# Swapping residues in a nanobody aimed at a bacterial endonuclease domain-containing protein

The target, a bacterial endonuclease domain-containing protein: MDKVFNRKEQVPIRRELRNHPTAAEASLWYRLRGSRLGVKFRRQHGIGPYVVDFYCPTARLAIELDGDSHCSQEVAKRDSMRQAWMEAQGVRVLRFLNDDVFNDIEAVLAVIHDILG

The starting nanobody: QVQLVESGGGVVQPGRSLRLSCAASGSISSFTIMGWYRQAPGKQRELVASISRSGKVTNYADSVKGRFTISRDNSKNTMYLQMNSLKPEDTAVYYCYARNLVYRLGADESSSKYWGQGTQVTVSS

Structure prediction before any mutation:
């Protein structure tokens, strides 16, 4: 599902997502909050027309969690354009599956930590 | 499709060392996580050690901390496990493991786990 409609309608959507995180988002947030990896992350952060699940301003790093990696070519193209736009703004994007957060969160954290340097 | 092949296993006495190698048929530089799992008879496969792409972040099972060291050499497409002060409880089949945890939407290979066929390590007198 496209997470972005128009910007005036994004405020209620972003508030709803912060108040009702998925189990994977909650699990990862618990490990990221309070600068537990040495940097501050924010949840459901806006970057231009997009909202990302987690964002670290000092590292310019966005993290996205998804339930399924499979999609139509149309969806994959839109997502690739979205990611390319963020990268053009100097934002690095890491994307993980919810299942990996559930089943191997230490590996997910190791990858994030490795990127943070 | 990358193939992983373990080597270096064998039969050794307690207190001795072994070095396992995991050679890949292609580049390992894309694997954001690599590691070693082991499985003793009648037990579930368990993580022994893991290492990030750069080699800077490592994790170890409590039972092997201080005795085992994981490393990877991306230029040689090989991962290693140095096993010192081996104990009978380390007896198991050791499996090389790799994947790219970071994915692109619509890409099949990001959901795949790559496993070697295993190499036997037996620690007994």
């Amino acid at each position: 599902m496209d997470k972005v409609f128009n910007r005036k309608e994004q405020v209620p959507i972003r508030r709803e997502l912060r108040n009702h995180p998925t189990a994977a988002e909650a699990s990862l947030w618990y490990r990221l909050r309070g600068s537990r990896l040495g940097v501050k992350f924010r949840r459901q952060h806006g970057i231009g027309p997009y909202v990302v699940d987690f964002y670290c301003p000092t590292a310019r790093l966005a993290i996205e969690l998804d339930g399924d990696s499979h999609c139509s070519q149309e969806v994959a193209k839109r997502d690739s354009m979205r990611q390319a736009w963020m990268e053009a703004q100097g934002v690095r994007v890491l994307r993980f599956l919810n299942d990996d957060v559930f089943n191997d969160i230490e590996a997910v954290l190791a990858v994030i930590h490795d990127i943070l340097g | 499709q990358v193939q992983l092949v373990e080597s270096g296993g064998g039969v050794v006495q307690p207190g001795r060392s072994l070095r396992l190698s995991c050679a890949a048929s292609g580049s390992i530089s894309s694997f954001t996580i690599m590691g070693w799992y082991r499985q003793a008879p009648g037990k579930q496969r368990e993580l022994v050690a893991s290492i990030s792409r750069s080699g800077k972040v490592t994790n170890y099972a409590d039972s092997v901390k201080g005795r085992f060291t994981i490393s990877r050499d991306n230029s040689k497409n090989t991962m290693y496990l140095q096993m010192n002060s081996l104990k009978p409880e380390d007896t198991a089949v050791y499996y090389c493991y790799a994947r790219n945890l970071v994915y692109r939407l619509g890409a099949d290979e990001s959901s795949s786990k790559y496993w070697g066929q295993g190499t036997q390590v037996t620690v007994s007198s």

Positions are numbered sequentially along each chain, without an antibody numbering scheme. Nothing here was measured: all structures and binding effects were computed.

The site combined helices with a strand edge. The nanobody's first two binding loops, CDR1 and CDR2, lay along the target helix bearing A107, V111 and D114. Its long third loop, CDR3, reached from that helix past target D100, along the target strand from L94 to L97, and out to target D66, S69 and D79. Each trial altered the best design so far, called the template.

## Trial 1: Y to R at position 103, S to L at position 111

Swapped into the starting design, these CDR3 residues boosted predicted binding. Arginine kept the tyrosine's backbone hydrogen bond with target R95 and turned a hydrogen bond to target D66 into a salt bridge, though it brought positive charge close to R95. Leucine rested on target S69 and L97, where serine had made no lasting contact. Either swap could have helped, and both entered the template.

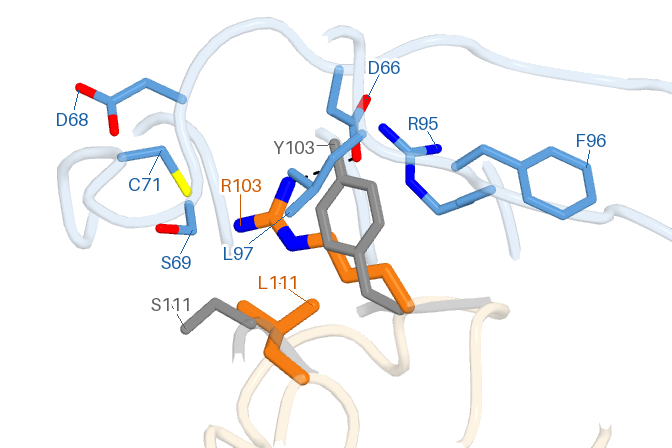
Binder Y to R at position 103 and S to L at position 111, with old side chains gray, new ones orange, and target residues including D66 and L97 blue. Each close-up shows one of several predicted models, with close polar atoms joined by dashes; a bond that most other predictions lack is treated as absent in the text.

## Trial 2: S to R at position 52, V to R at position 57

The computed consequence for binding was a large loss. In CDR2, S52 had hydrogen-bonded to target D114, while V57 lay against the same helix. The pose shifted, with R52 forming salt bridges to target D99, D100 and D104, and binder S54 also losing its bonds to D114. The long arginines probably did not fit the original arrangement.

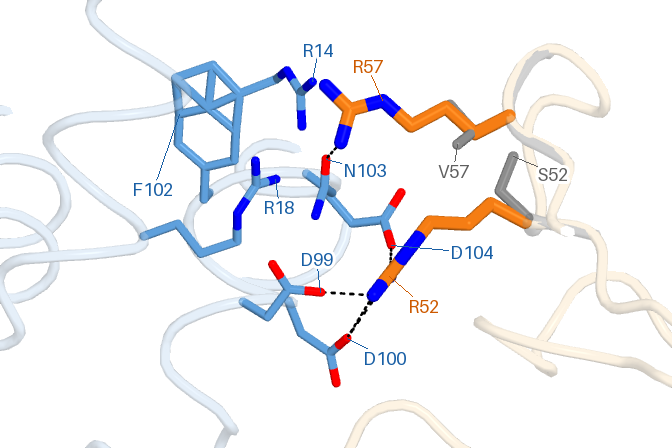
Arginines at binder positions 52 and 57 near target D100, N103 and D104, with the old binder laid onto the new pose.

## Trial 3: R to Y at position 53, L to D at position 105

By the model's reckoning, this variant bound more weakly than the template. Binder position 53 only grazed target D114 with either residue. In CDR3, aspartate gained a salt bridge to target R95 but lost leucine's contact with target D79. Placing one acid near another may have outweighed the new bridge.

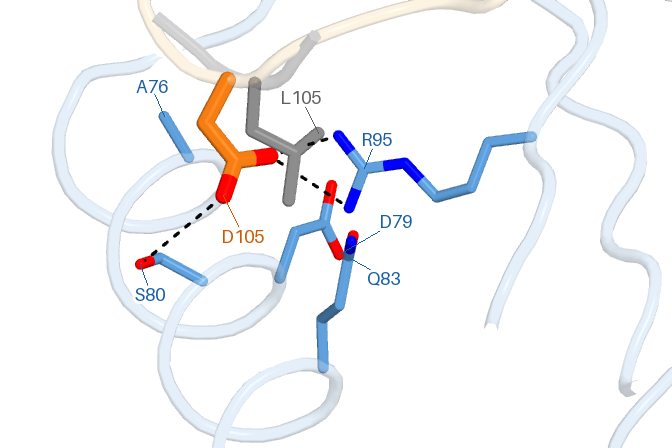
Binder L to D at position 105, beside target D79, S80 and R95.

## Trial 4: R to Q at position 53, L to F at position 101

These swaps impaired predicted binding. Glutamine stayed at the fringe, and phenylalanine met the same target residues as leucine: F96, D100, A107 and V111. Further along CDR3, binder L111 left target L97. The ring may have been too bulky, but the contacts gave no clear explanation.

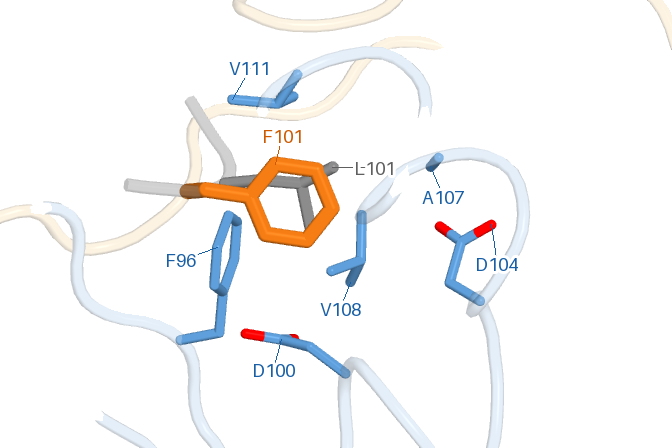
Binder L to F at position 101, among target F96, A107 and V111.

## Trial 5: S to F at position 54, R to L at position 99

The modelled result was a large loss, and the nanobody could not be placed reliably. Binder S54 had hydrogen-bonded to target D114, and binder R99 had formed a salt bridge with target D100. Neither hydrophobic side chain could partner an acid that way, so either swap may have been responsible.

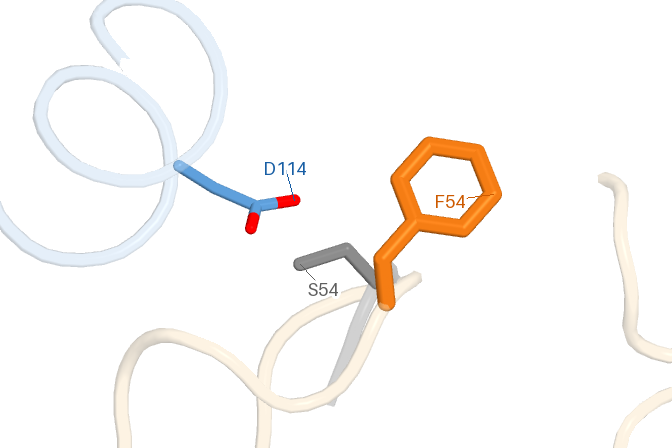
Binder S to F at position 54 near target D114, with the variant laid onto the template's pose.

## Trial 6: V to L at position 57, R to N at position 103

The model rated this variant a far weaker binder. Asparagine still touched target R95, but lacked arginine's backbone hydrogen bond there and its salt bridge to target D66. Leucine kept valine's contacts with target A110 and H113 while losing D114. The loosened hold on the strands seemed the likelier cause.

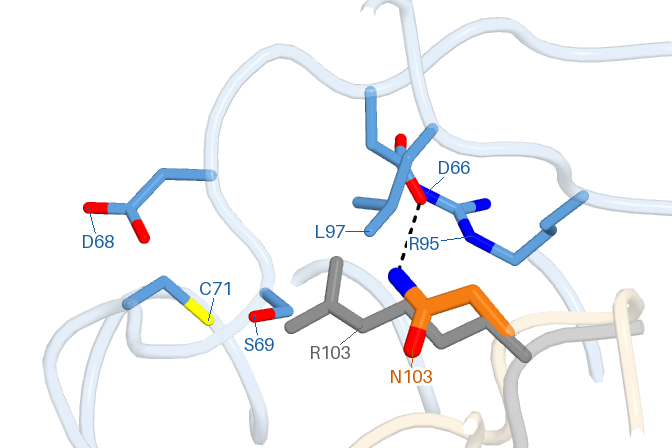
Binder R to N at position 103, beside target D66 and R95.

## Trial 7: L to I at position 101, L to P at position 105

Together, these CDR3 swaps strengthened predicted binding and were carried forward. Each kept the partners of the leucine it replaced: target F96, D100, A107 and V111 for isoleucine, and target D79, S80 and R95 for proline. Between them, binder R103 gained contact with target L97, and its charge no longer crowded R95. Both new residues restrict backbone movement, so they may have settled the loop into a better shape.

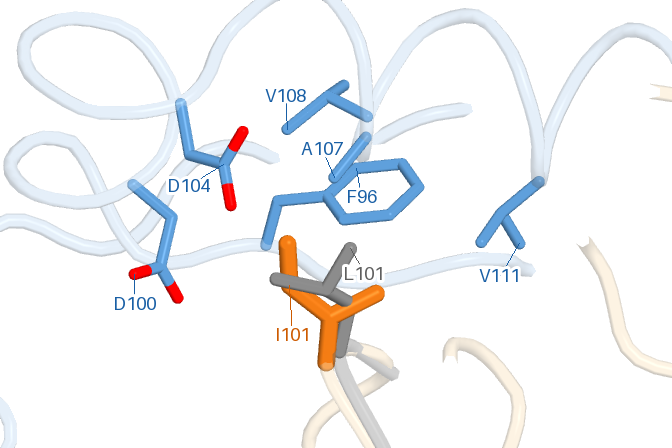
Binder L to I at position 101, among target F96, A107 and V111.

## Trial 8: S to D at position 54, R to L at position 103

The effect on predicted binding was a steep drop, with no dependable pose. Aspartate put a negative charge where serine had bonded to the acidic target D114. Leucine removed the charge that had paired with target D66. Repulsion at one end of the site and a missing salt bridge at the other were both plausible causes.

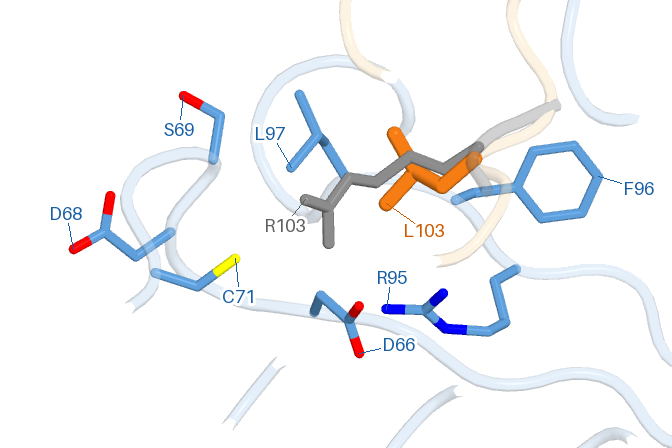
Binder R to L at position 103, with target D66, S69 and R95.

## Trial 9: R to F at position 99, V to I at position 102

This variant was predicted to bind far more weakly than the template. Phenylalanine only brushed target D100, where arginine had made a salt bridge. Isoleucine kept valine's contact with target L94 and added target V111, which pointed to the lost bridge as the more probable problem.

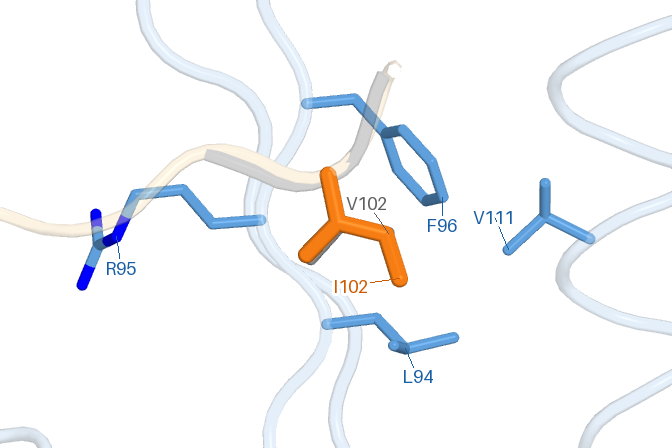
Binder V to I at position 102, beside target L94 and V111.

## Trial 10: I to L at position 101, R to Y at position 103

Restoring these two starting residues left predicted binding about the same, and the template stayed as it was. Leucine covered the same patch as isoleucine. Tyrosine offered target D66 a hydrogen bond in place of the salt bridge and preserved the backbone bond to target R95. The tie suggested that binder P105 and L111 had contributed to the earlier gains, although neither was tested alone.

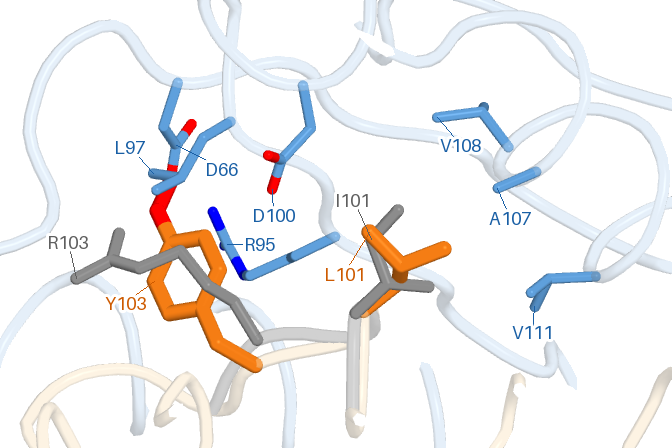
Binder I to L at position 101 and R to Y at position 103, with target D66, R95 and V111.

## Trial 11: R to K at position 99, I to V at position 101

The computed outcome of these conservative swaps was a loss. Lysine retained the salt bridge to target D100, while the shorter valine lost touch with that residue but stayed on target F96, A107 and V111. Valine may have underfilled the patch, or lysine may have been an imperfect substitute for arginine's broad, hydrogen-bonding tip.

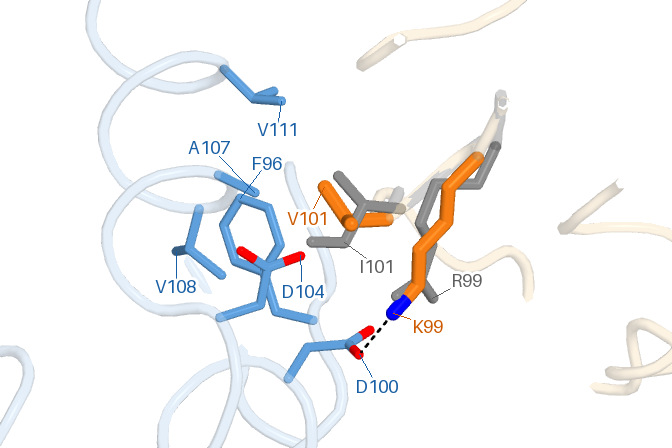
Binder R to K at position 99 and I to V at position 101, with target F96 and D100.

## Trial 12: T to M at position 32, R to L at position 99

In the model, this was a much weaker binder. In CDR1, methionine reached target D114 and I115, where threonine had merely skimmed target V111. Leucine lay against target A107 but could not replace the salt bridge to target D100. The pose shifted, and binder I33 and I101 both left A107, suggesting that R99 had helped position the nanobody.

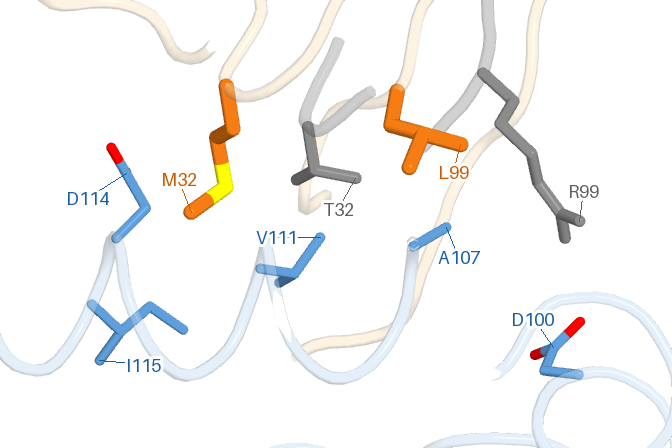
Binder T to M at position 32 and R to L at position 99, with target D100, A107 and D114.

## Trial 13: I to V at position 33, P to F at position 105

Introduced into the template, this pair weakened predicted binding. Valine kept isoleucine's contact with target A107 but fell short of target V111. Phenylalanine stayed on target S80 while trading proline's other target partners, D79 and R95, for Q83 and E87. Either the thinner helix packing or the redirected CDR3 contact could explain the decline.

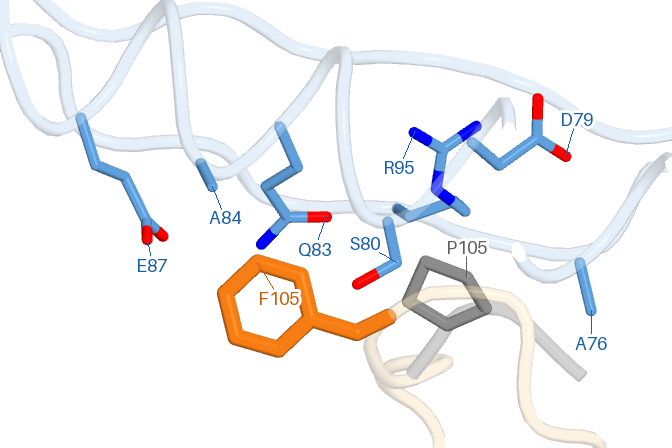
Binder P to F at position 105, beside target D79, S80, Q83 and E87.

## Trial 14: S to N at position 54, I to V at position 101

For complex formation, the prediction was a loss. Asparagine bonded to the backbone of target D114 in place of serine's bond to its side chain, and binder S52 no longer packed against it. Valine again failed to reach target D100. Its presence in two weaker variants hinted that it was too small, without isolating its effect.

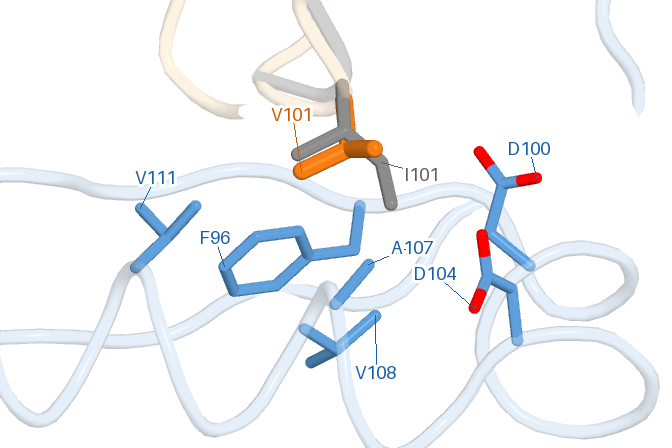
Binder I to V at position 101, among target F96, D100 and V111.

## Trial 15: T to K at position 32, I to E at position 33

The model judged this CDR1 variant far weaker and found no convincing placement for it. Binder I33 had covered target A107 and V111, with T32 at the edge of that patch. Burying charged groups against such a nonpolar surface is costly, which probably accounted for the result.

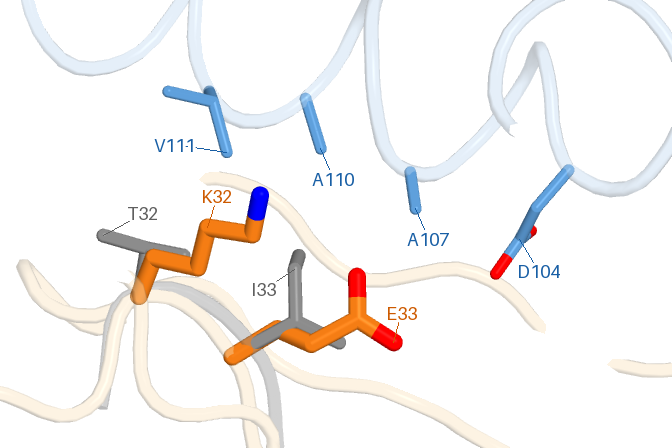
Binder T to K at position 32 and I to E at position 33 near target A107 and V111, laid onto the template's pose.

## Trial 16: P to R at position 105, D to S at position 108

These CDR3 swaps reduced predicted binding. Arginine formed a salt bridge with target E87 and lay along target S80, Q83 and A84, giving up proline's contacts with target D79 and R95. Serine just grazed the target around H70, where aspartate had no regular partner. Binder R103 again sat near the like charge of target R95, consistent with proline having helped shape the loop.

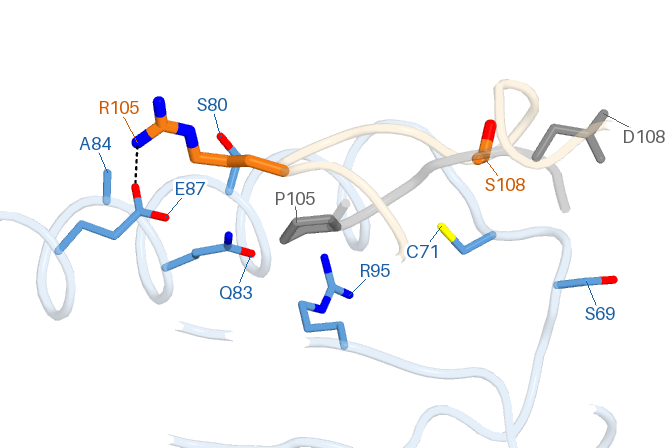
Binder P to R at position 105 and D to S at position 108 near target S69, S80 and E87, with the old binder laid onto the new pose.

## Trial 17: G to F at position 106, S to Y at position 112

The predicted consequence was a gain, and both CDR3 swaps joined the template. Glycine had hardly touched the target, whereas phenylalanine lay against target A76, K77 and S80 in a shifted pose. Binder position 112 made no persistent contact before or after. The ring's cover of this helix was the likelier source of the gain, though an indirect effect of tyrosine remained possible.

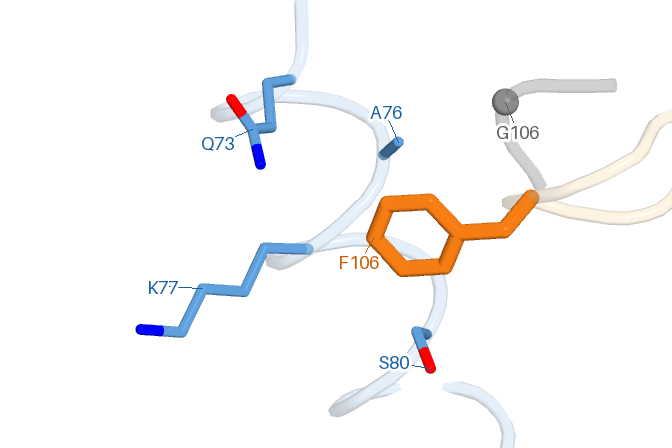
Binder G to F at position 106 beside target A76, K77 and S80, with the old binder laid onto the new pose.

## Trial 18: S to T at position 52, V to I at position 102

By the model's estimate, this variant bound about as well as the template, and it was not kept. Threonine's hydroxyl preserved the hydrogen bond to target D114, and the residue also met target A110. Isoleucine added target V111 to its contact with L94, but binder I33 lost V111, perhaps offsetting the benefit. The tie further implicated the loss of binder R99 in trial 9.

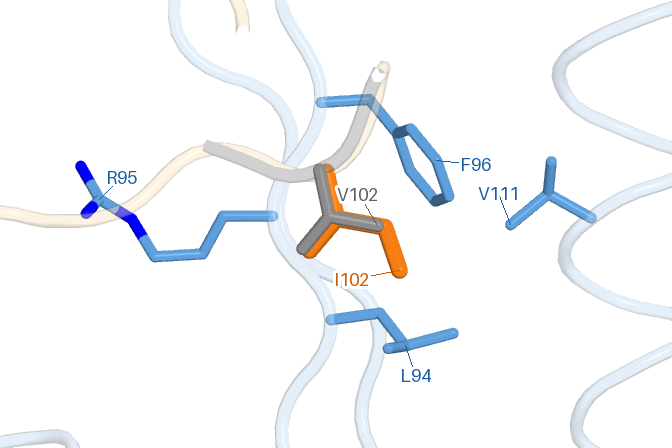
Binder V to I at position 102 beside target L94 and V111, with the old binder laid onto the new pose.

## The final design

The best design came from trial 17 and was predicted to bind far better than the start. Its new residues, all in CDR3, were I101, R103, P105, F106, L111 and Y112.

Its sequence: QVQLVESGGGVVQPGRSLRLSCAASGSISSFTIMGWYRQAPGKQRELVASISRSGKVTNYADSVKGRFTISRDNSKNTMYLQMNSLKPEDTAVYYCYARNIVRRPFADESLYKYWGQGTQVTVSS

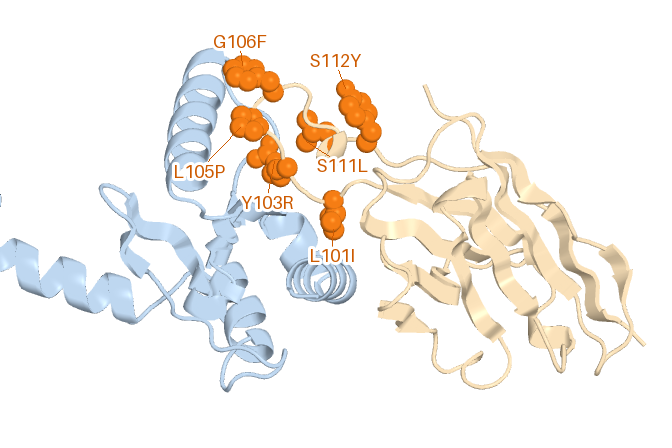
The final complex, with the target pale blue, the binder pale orange and side chains that differ from the start as orange spheres.

## What this target wants from a binder

The predictions favored a suitable partner for each of three target aspartates. Target D114 suited small hydroxyl side chains: serine or threonine at binder position 52 and serine at 54. Target D100 suited arginine at binder position 99. Target D66 suited arginine or tyrosine at binder position 103, with the backbone bonded to target R95.

Around those anchors, they favored well-fitted nonpolar binder residues: isoleucine at 33 and isoleucine or leucine at 101 over target A107 and V111, valine at 57 along the same helix, and valine or isoleucine at 102 against target L94. Binder P105 and F106 covered the helix around target S80, and binder L111 rested on target S69.

Because swaps came in pairs, these individual preferences remain inferences. The predictions argued against replacing binder R99, putting charges on the nonpolar patch under CDR1, and crowding target D114 with bulky or acidic side chains. They also gave no reward for new salt bridges that came at the expense of existing packing.